# A nanobody against an Alteromonadales acyl carrier protein

Target, acyl carrier protein: MPAQQTLIEAFAVALEIEPQEVVDSLTYSEHPKWDSTAHMILVAQLEADFDVMFEIDDIIDMSSVKKAKEILTKYQPSLSFDG

Starting nanobody (both chains numbered sequentially): QVQLVESGGGLVQAGGSLRLSCAVSGRTSSISIAGWFRQAPGKEREFVATILWSVDLTLYADSVKGRFTISRDTAKNMVFLQMNSLKIEDTALYYCAVSLSRRVGLAKLLLNLAYWGQGTQVTVSS

Structure prediction before any mutation:
Amino acid sequence: MPAQQTLIEAFAVALEIEPQEVVDSLTYSEHPKWDSTAHMILVAQLEADFDVMFEIDDIIDMSSVKKAKEILTKYQPSLSFDG
Amino acid sequence: QVQLVESGGGLVQAGGSLRLSCAVSGRTSSISIAGWFRQAPGKEREFVATILWSVDLTLYADSVKGRFTISRDTAKNMVFLQMNSLKIEDTALYYCAVSLSRRVGLAKLLLNLAYWGQGTQVTVSS
């Protein structure tokens, strides 16, 4: 389960929230700590952690934890976020 | 095939404000990200601010957060840096830069911008 833990920690650090708050339904528009700056920090953290370079449309579309998993899987199809 | 020209630099007293402009010309339809960087005498170039071209998503260096604001006008292909509450340590040559890559590379911001201007000098005096 390294991918699930890695993703949770990236969100928790970038958004400055507790790991338990990082659930699939967490959304950019509904959480006050997920603002523009946090979003860019999150993207940078995910690029570093998963060794990917997101296309700009994917950065824009990454509006929830669920979407982040879907986008990462597009770049690394072998990823599993079971946990 | 993109040229950048900075303007708006000058001499300003500490606590003052300055607005830098960057005109981007050439094949501008593929601009993905724009940023401002600076280099003080005897120091390495450092990141100041960046903005995604298609949306208003911004990132700032900690040293300028709350004092500087990056913006862009996609219709006029302009990038701006509003600098308020200027400090002596803000003295530097300021560069505008853009990337045309569809992959923005935010984790390596300082290494991935493809086109740079020649810079505009900002000097902050006491």
């Amino acid at each position: 389960m390294p991918a699930q833990q890695t993703l949770i920690e990236a969100f928790a650090v970038a958004l400055e929230i507790e790991p338990q708050e990082v659930v699939d339904s967490l959304t950019y528009s509904e959480h006050p700590k997920w603002d523009s700056t946090a979003h860019m920090i999150l993207v940078a953290q995910l690029e570093a952690d998963f060794d990917v370079m997101f296309e700009i449309d994917d950065i824009i579309d990454m509006s929830s934890v669920k979407k982040a998993k879907e986008i990462l899987t597009k770049y690394q199809p072998s990823l599993s976020f079971d946990g | 095939q993109v040229q950048l020209v900075e303007s708006g630099g000058g001499l300003v007293q500490a606590g003052g404000s300055l607005r830098l402009s960057c005109a981007v010309s050439g094949r501008t339809s593929s601009i993905s990200i724009a940023g401002w960087f600076r280099q003080a005498p005897g120091k390495e170039r450092e990141f100041v601010a960046t903005i995604l071209w298609s949306v208003d998503l911004t990132l700032y260096a900690d040293s300028v957060k709350g004092r500087f604001t990056i913006s862009r006008d996609t219709a006029k292909n302009m990038v701006f840096l509003q600098m308020n509450s200027l400090k002596i340590e803000d003295t530097a040559l300021y560069y505008c830069a853009v990337s045309l890559s569809r992959r923005v590379g935010l984790a390596k911001l300082l290494l991935n911008l493809a086109y740079w201007g020649q810079g505009t000098q900002v000097t902050v005096s006491s």

All structures and binding effects described here were computed, not measured.

## CDR3 and CDR2 around target I56

The first mutant carried R102F in CDR3. In the starting nanobody, R102 formed salt bridges with target E55 and D57 and a backbone-to-backbone hydrogen bond with target I56. With the starting design as the baseline, R102F sharply lowered predicted affinity. No reliable complex emerged. Phenylalanine has no charge to pair with the two acidic side chains, which may explain the loss. The starting design remained the parent, meaning the best design so far and the one to which the next mutation was applied.

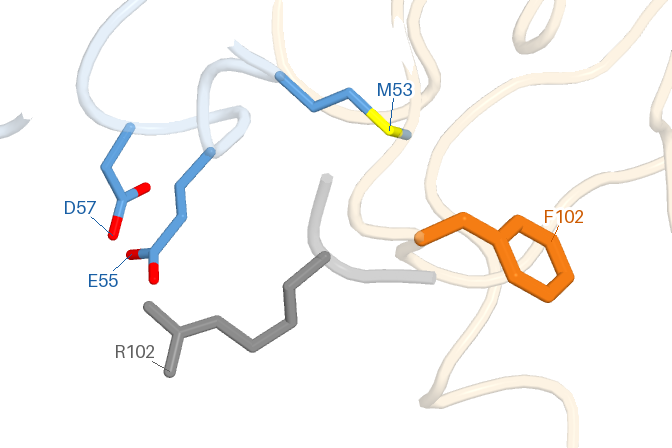
R102F laid onto the parent's pose near target M53, E55 and D57, with the old side chain gray, the new one orange and target residues blue. In every panel, a dashed line is a polar contact in that particular model; the text counts only contacts that most of the models share.

L52I changed a CDR2 leucine that rested against target M40 and I56. The prediction for this mutant was improved binding. I52 kept both contacts and also reached target I59, so branching closer to the backbone seemed to fit this hydrophobic patch better. L52I was carried forward.

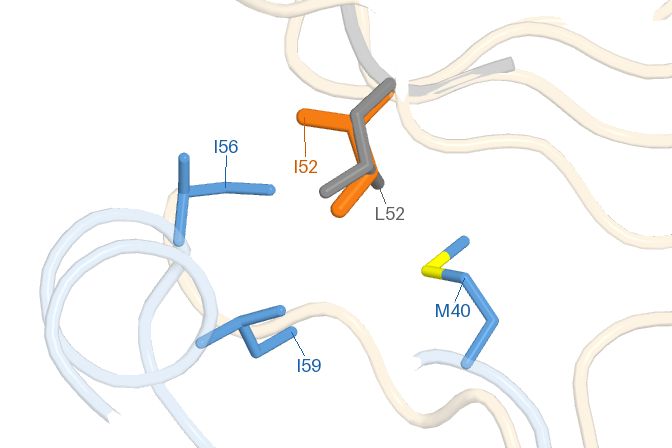
L52I with target M40, I56 and I59.

I52Y+A107N altered two loops. Binder I52 lay against target M40, I56 and I59, while A107 in CDR3 touched target A48 and hydrogen-bonded through its backbone to target E47. The pair was expected to leave the nanobody binding far less tightly, and it was dropped. The mutant could not be placed with confidence. Tyrosine may have been too bulky for the patch, but this mutant alone could not separate the two mutations.

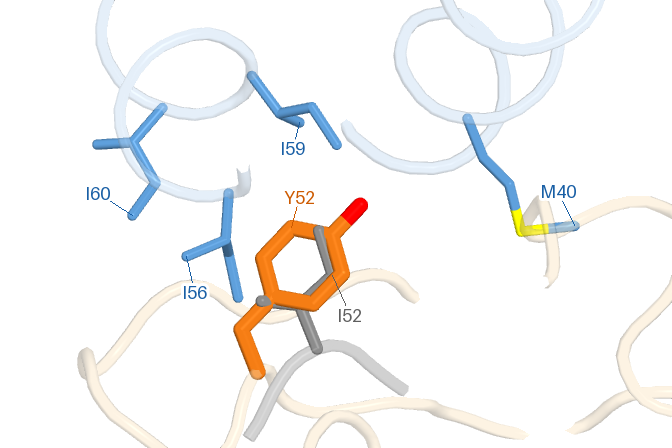
I52Y with target M40, I56, I59 and I60.

R102Y replaced the arginine that paired with target E55 and D57 and bonded to the backbone of target I56. Relative to the parent, it greatly reduced computed affinity. The binding geometry was uncertain. A tyrosine hydroxyl can donate a hydrogen bond to a carboxylate, but that was apparently no substitute for a positive charge.

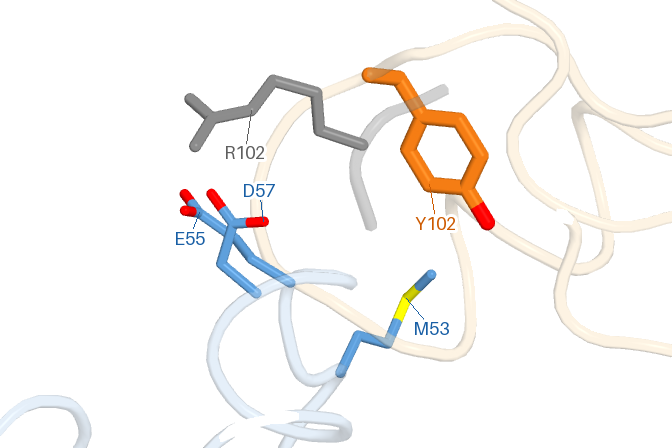
R102Y laid onto the parent's pose near target M53, E55 and D57.

R102L exchanged the same salt-bridging arginine for a smaller aliphatic residue. Modelling indicated severely impaired binding, again without a dependable complex. Since leucine fared like the two aromatics, the shared problem was more likely the missing charge than the bulk of a ring. R102 stayed.

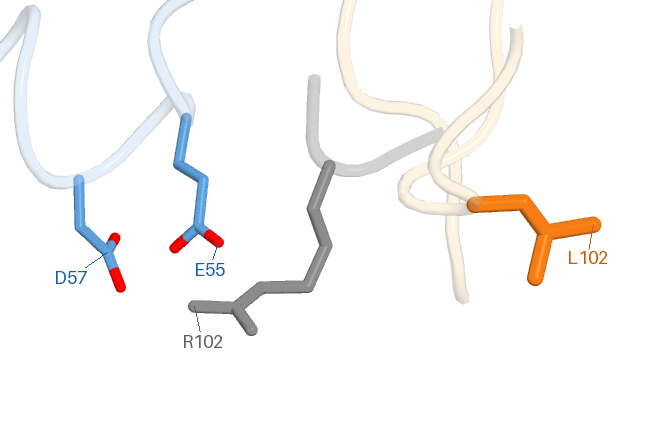
R102L laid onto the parent's pose near target E55 and D57.

## CDR2 beside target I60

V55P changed a CDR2 valine that leaned on target I60. By prediction, it left the nanobody binding less tightly, and it was not kept. P55 still touched I60, but nearby binder L57 lost its contact with target S36. Proline restricts the backbone and may have shifted the loop.

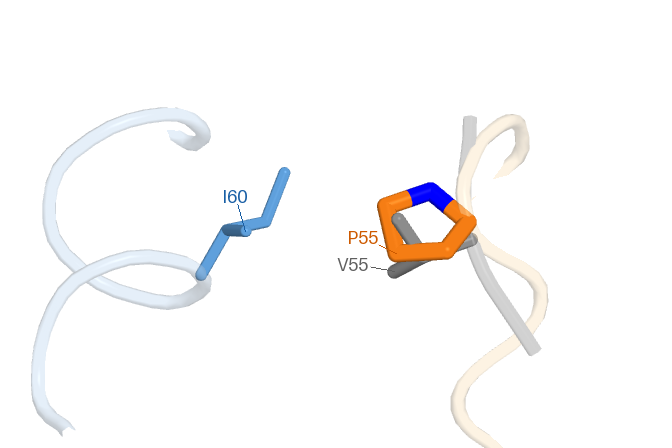
V55P with target I60.

V55A shortened that same valine beside target I60. Against the parent, it raised predicted affinity. Alanine preserved the I60 contact and added no others, so the contacts did not explain the gain. One possibility was that the site suited a small side chain without proline's constraint. The parent now carried L52I+V55A.

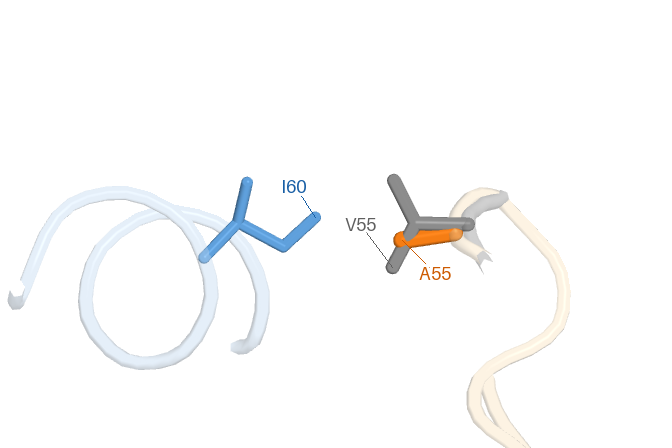
V55A with target I60.

## Along the target's S36–A48 stretch

L106E changed a CDR3 leucine that sat among target M40, V43, A44 and I59, with its backbone hydrogen-bonded to target E47. The computed result was much weaker binding, and the mutant was discarded. It had no trustworthy bound structure. Burying a carboxylate among nonpolar side chains costs it its hydration, and the neighboring E47 probably added repulsion.

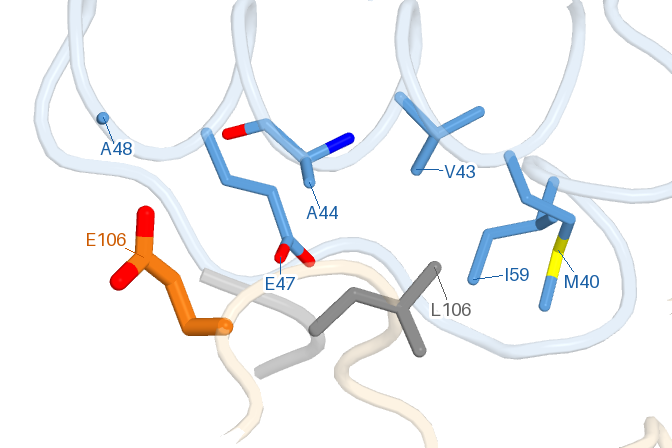
L106E laid onto the parent's pose near target M40, V43, A44, E47, A48 and I59.

R103L+L106R replaced that leucine together with binder R103, which lay against target M53, E55 and Y75 and formed a salt bridge with E55. The nanobody was predicted to hold the target far less tightly, so the parent stood. New contacts could not be assigned reliably. The pair removed a salt bridge and put a charge at a hydrophobic site, and either could have been responsible.

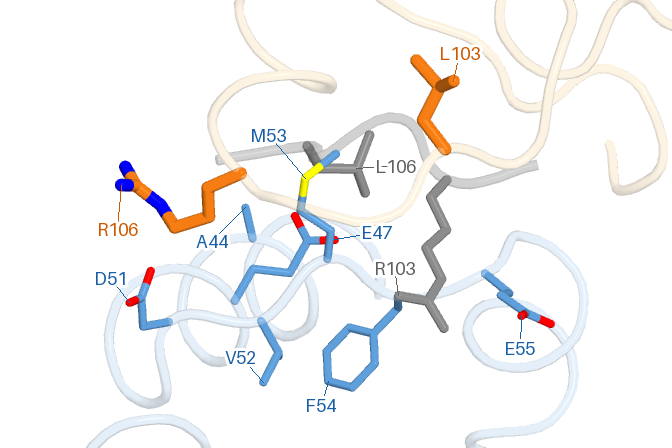
R103L+L106R laid onto the parent's pose near target A44, E47, D51, V52, M53, F54 and E55.

L57I changed a CDR2 leucine in contact with target S36, H39, M40 and I60. Compared with the parent, it lowered modelled affinity, and leucine was retained. I57 kept the other contacts but lost S36, while binder A107 picked up target A44. Leucine's shape seemed to span this site better, although the same swap had helped at binder position 52.

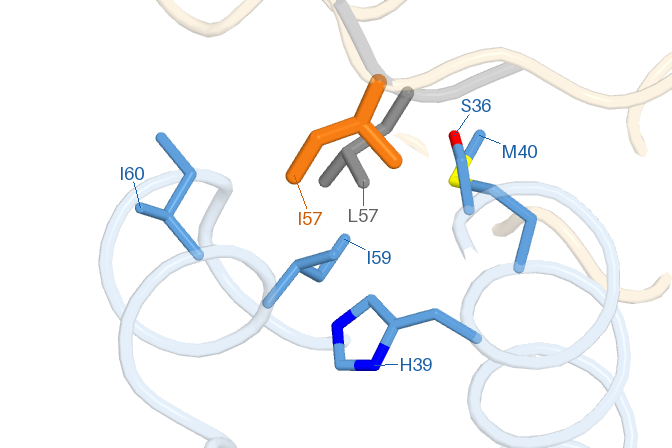
L57I with target S36, H39, M40, I59 and I60.

A107N was next made alone, replacing the alanine that touched target A48 and bonded through its backbone to target E47. The calculation pointed to improved binding. N107 kept both interactions and added contact with target A44, although binder D56 lost a backbone hydrogen bond to target S36. The larger side chain probably covered more of the helix surface. A107N joined the parent, and its result suggested that I52Y had caused the earlier double mutant's decline.

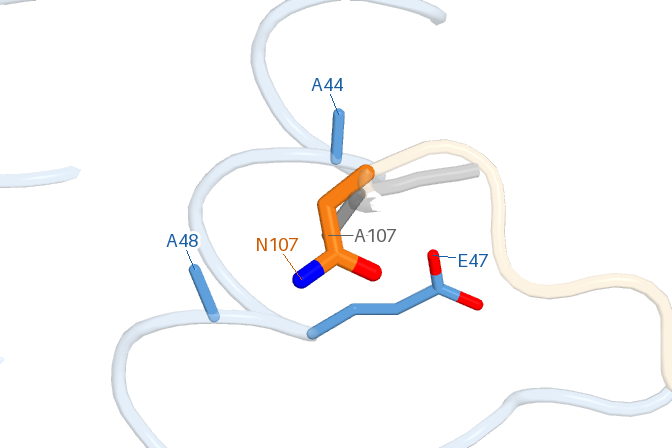
A107N with target A44, E47 and A48.

T58H changed a CDR2 threonine whose backbone hydrogen-bonded to target S36. It was expected to leave the nanobody binding about as tightly as before. H58 kept the bond and also rested against S36. A main-chain interaction can survive a change of side chain, which likely explained the tolerance. The parent kept T58.

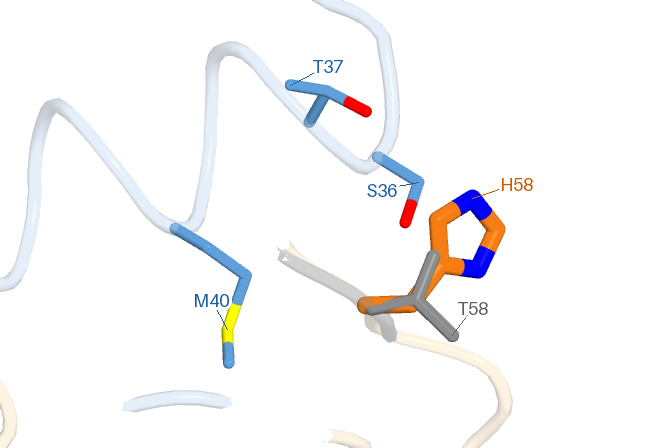
T58H with target S36, T37 and M40.

## CDR1, CDR3 and the edges of the interface

S32D changed a CDR1 serine that touched target I56. With the parent as the baseline, predicted affinity fell steeply, and the mutation was rejected. No convincing complex was obtained. Aspartate would have placed a negative charge against the nonpolar I56, which is flanked by acidic E55 and D57, and both features plausibly worked against it.

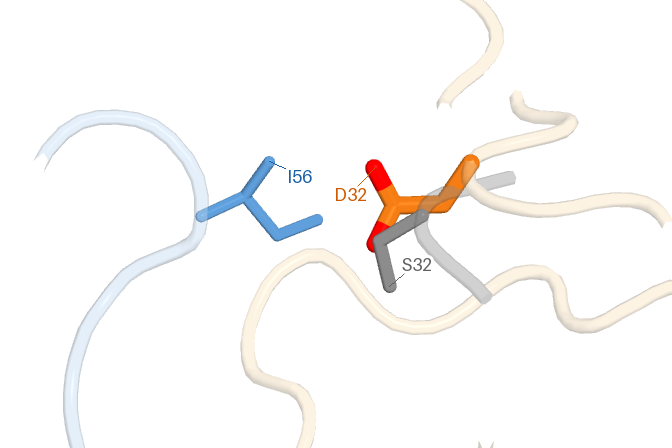
S32D with target I56.

G105S+L111E changed two CDR3 residues. G105 only grazed target E47 and M53, and L111 had no consistent contact with the target. The modelled outcome was stronger binding, and both mutations entered the parent. S105 hydrogen-bonded to target E47 and lay against M53, while E111 made no lasting contact.

Elsewhere, binder I52 gained contacts with target I56 and I60 relative to the parent, and binder V104 gained a backbone-to-backbone bond with target F54. Binder L106 lost target I59, and N107 lost target A48 and its backbone bond to E47. The serine's new interactions were a plausible source of the gain, but this mutant did not distinguish the two mutations.

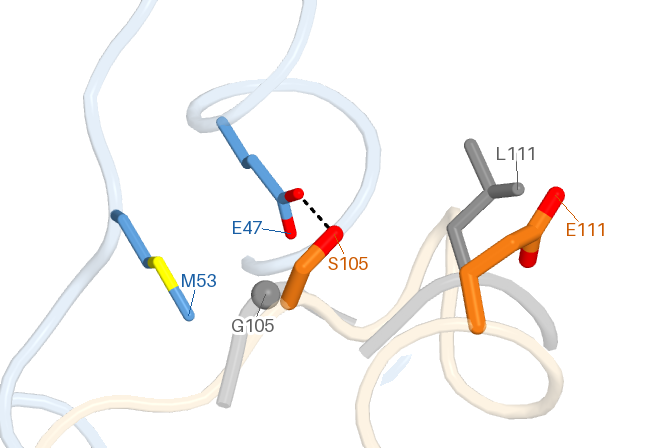
G105S+L111E with target E47 and M53.

I33L+L109V changed one residue in CDR1 and one in CDR3, neither in regular contact with the target. According to the prediction, the pair left the nanobody binding less tightly, and it was set aside. The replacements did not engage the target either, so the contacts offered no explanation. An indirect effect on loop shape was possible.

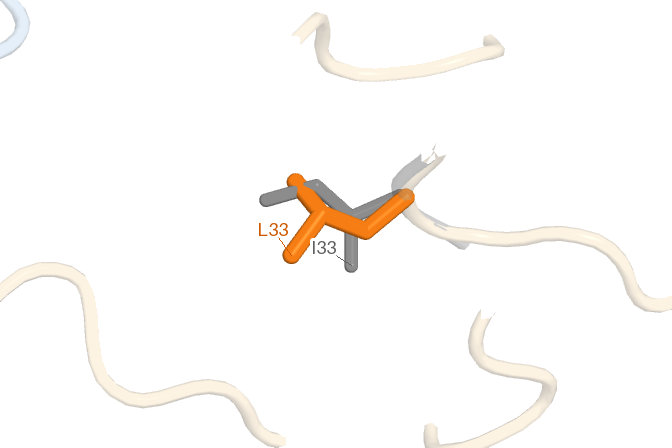
I33L, with no target residue close enough to be drawn.

A114D changed a CDR3 alanine that had no persistent target contact. It kept computed affinity at about the parent's level and was not adopted. D114 also stayed clear of the target, which was probably why an acid was tolerated here but not at binder positions 32 and 106.

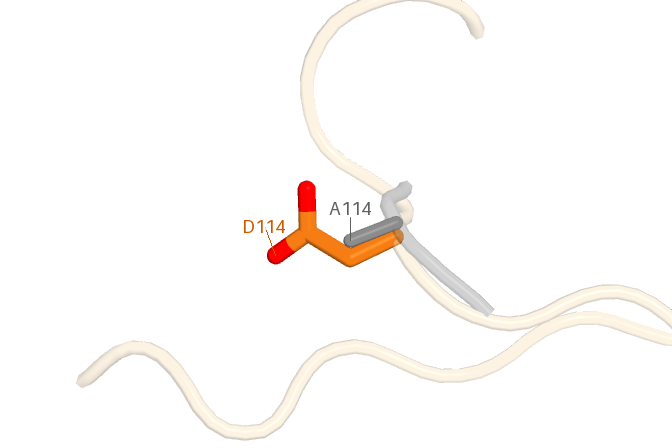
A114D, with no target residue close enough to be drawn.

S105A removed the hydroxyl from the serine that hydrogen-bonded to target E47 and touched target M53. The prediction was impaired binding, so serine stayed. A105 retained M53 but lost the E47 bond. Binder I52 lost target I60, R103 lost target Y75, and N107 traded its hydrogen bond to the target A44 backbone for one from its own backbone to E47. Because E111 was present in both designs, the comparison supported a role for the serine hydroxyl itself.

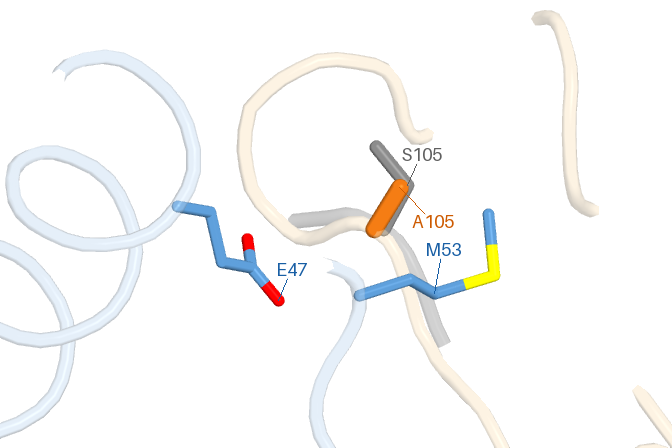
S105A with target E47 and M53.

## The interface as a whole

The best design carried L52I+V55A+G105S+A107N+L111E. It was predicted to bind far better than the starting nanobody, and its interface was modelled with confidence.

Final nanobody: QVQLVESGGGLVQAGGSLRLSCAVSGRTSSISIAGWFRQAPGKEREFVATIIWSADLTLYADSVKGRFTISRDTAKNMVFLQMNSLKIEDTALYYCAVSLSRRVSLNKLLENLAYWGQGTQVTVSS

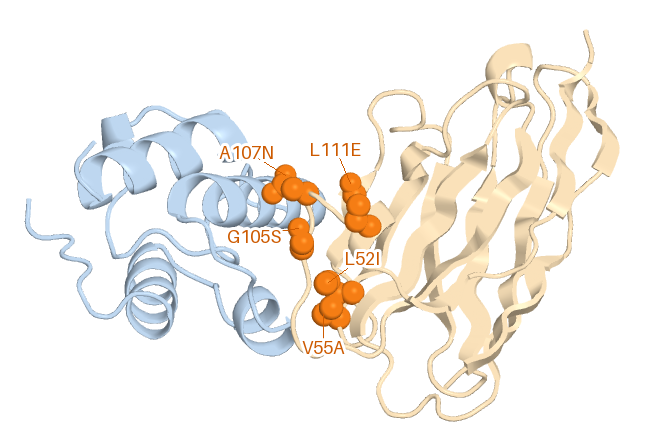
The whole final complex, with the target pale blue, the binder pale orange and side chains that differ from the start shown as orange spheres.

The predictions favored aliphatic side chains over the target's hydrophobic surface. Binder I52 covered target M40, I56 and I60, L57 spanned target S36, H39, M40 and I60, and L106 sat on target M40, V43 and A44. Binder L59, never mutated, added contacts with target M40 and I41. Shape mattered: isoleucine was preferred at binder position 52, leucine at 57 and the small alanine at 55.

Around that core, the predictions favored positive charges and hydrogen-bond donors facing the target's acids. Binder R102 and R103 both paired with target E55, and every replacement of R102 was very costly, whereas R103 was never changed alone. The hydroxyl of S105 and the amide of N107 both bonded to target E47. Backbone hydrogen bonds tied binder R102 and V104 to target I56 and F54, and binder D56 and T58 to target S36.

The predictions argued most strongly against uncharged replacements for R102, acids at binder positions 32 and 106 and, by inference, a bulky aromatic at 52. They also disfavored proline at 55, isoleucine at 57 and loss of the hydroxyl at 105. Added negative charge was tolerated only away from the contact surface, at binder positions 111 and 114.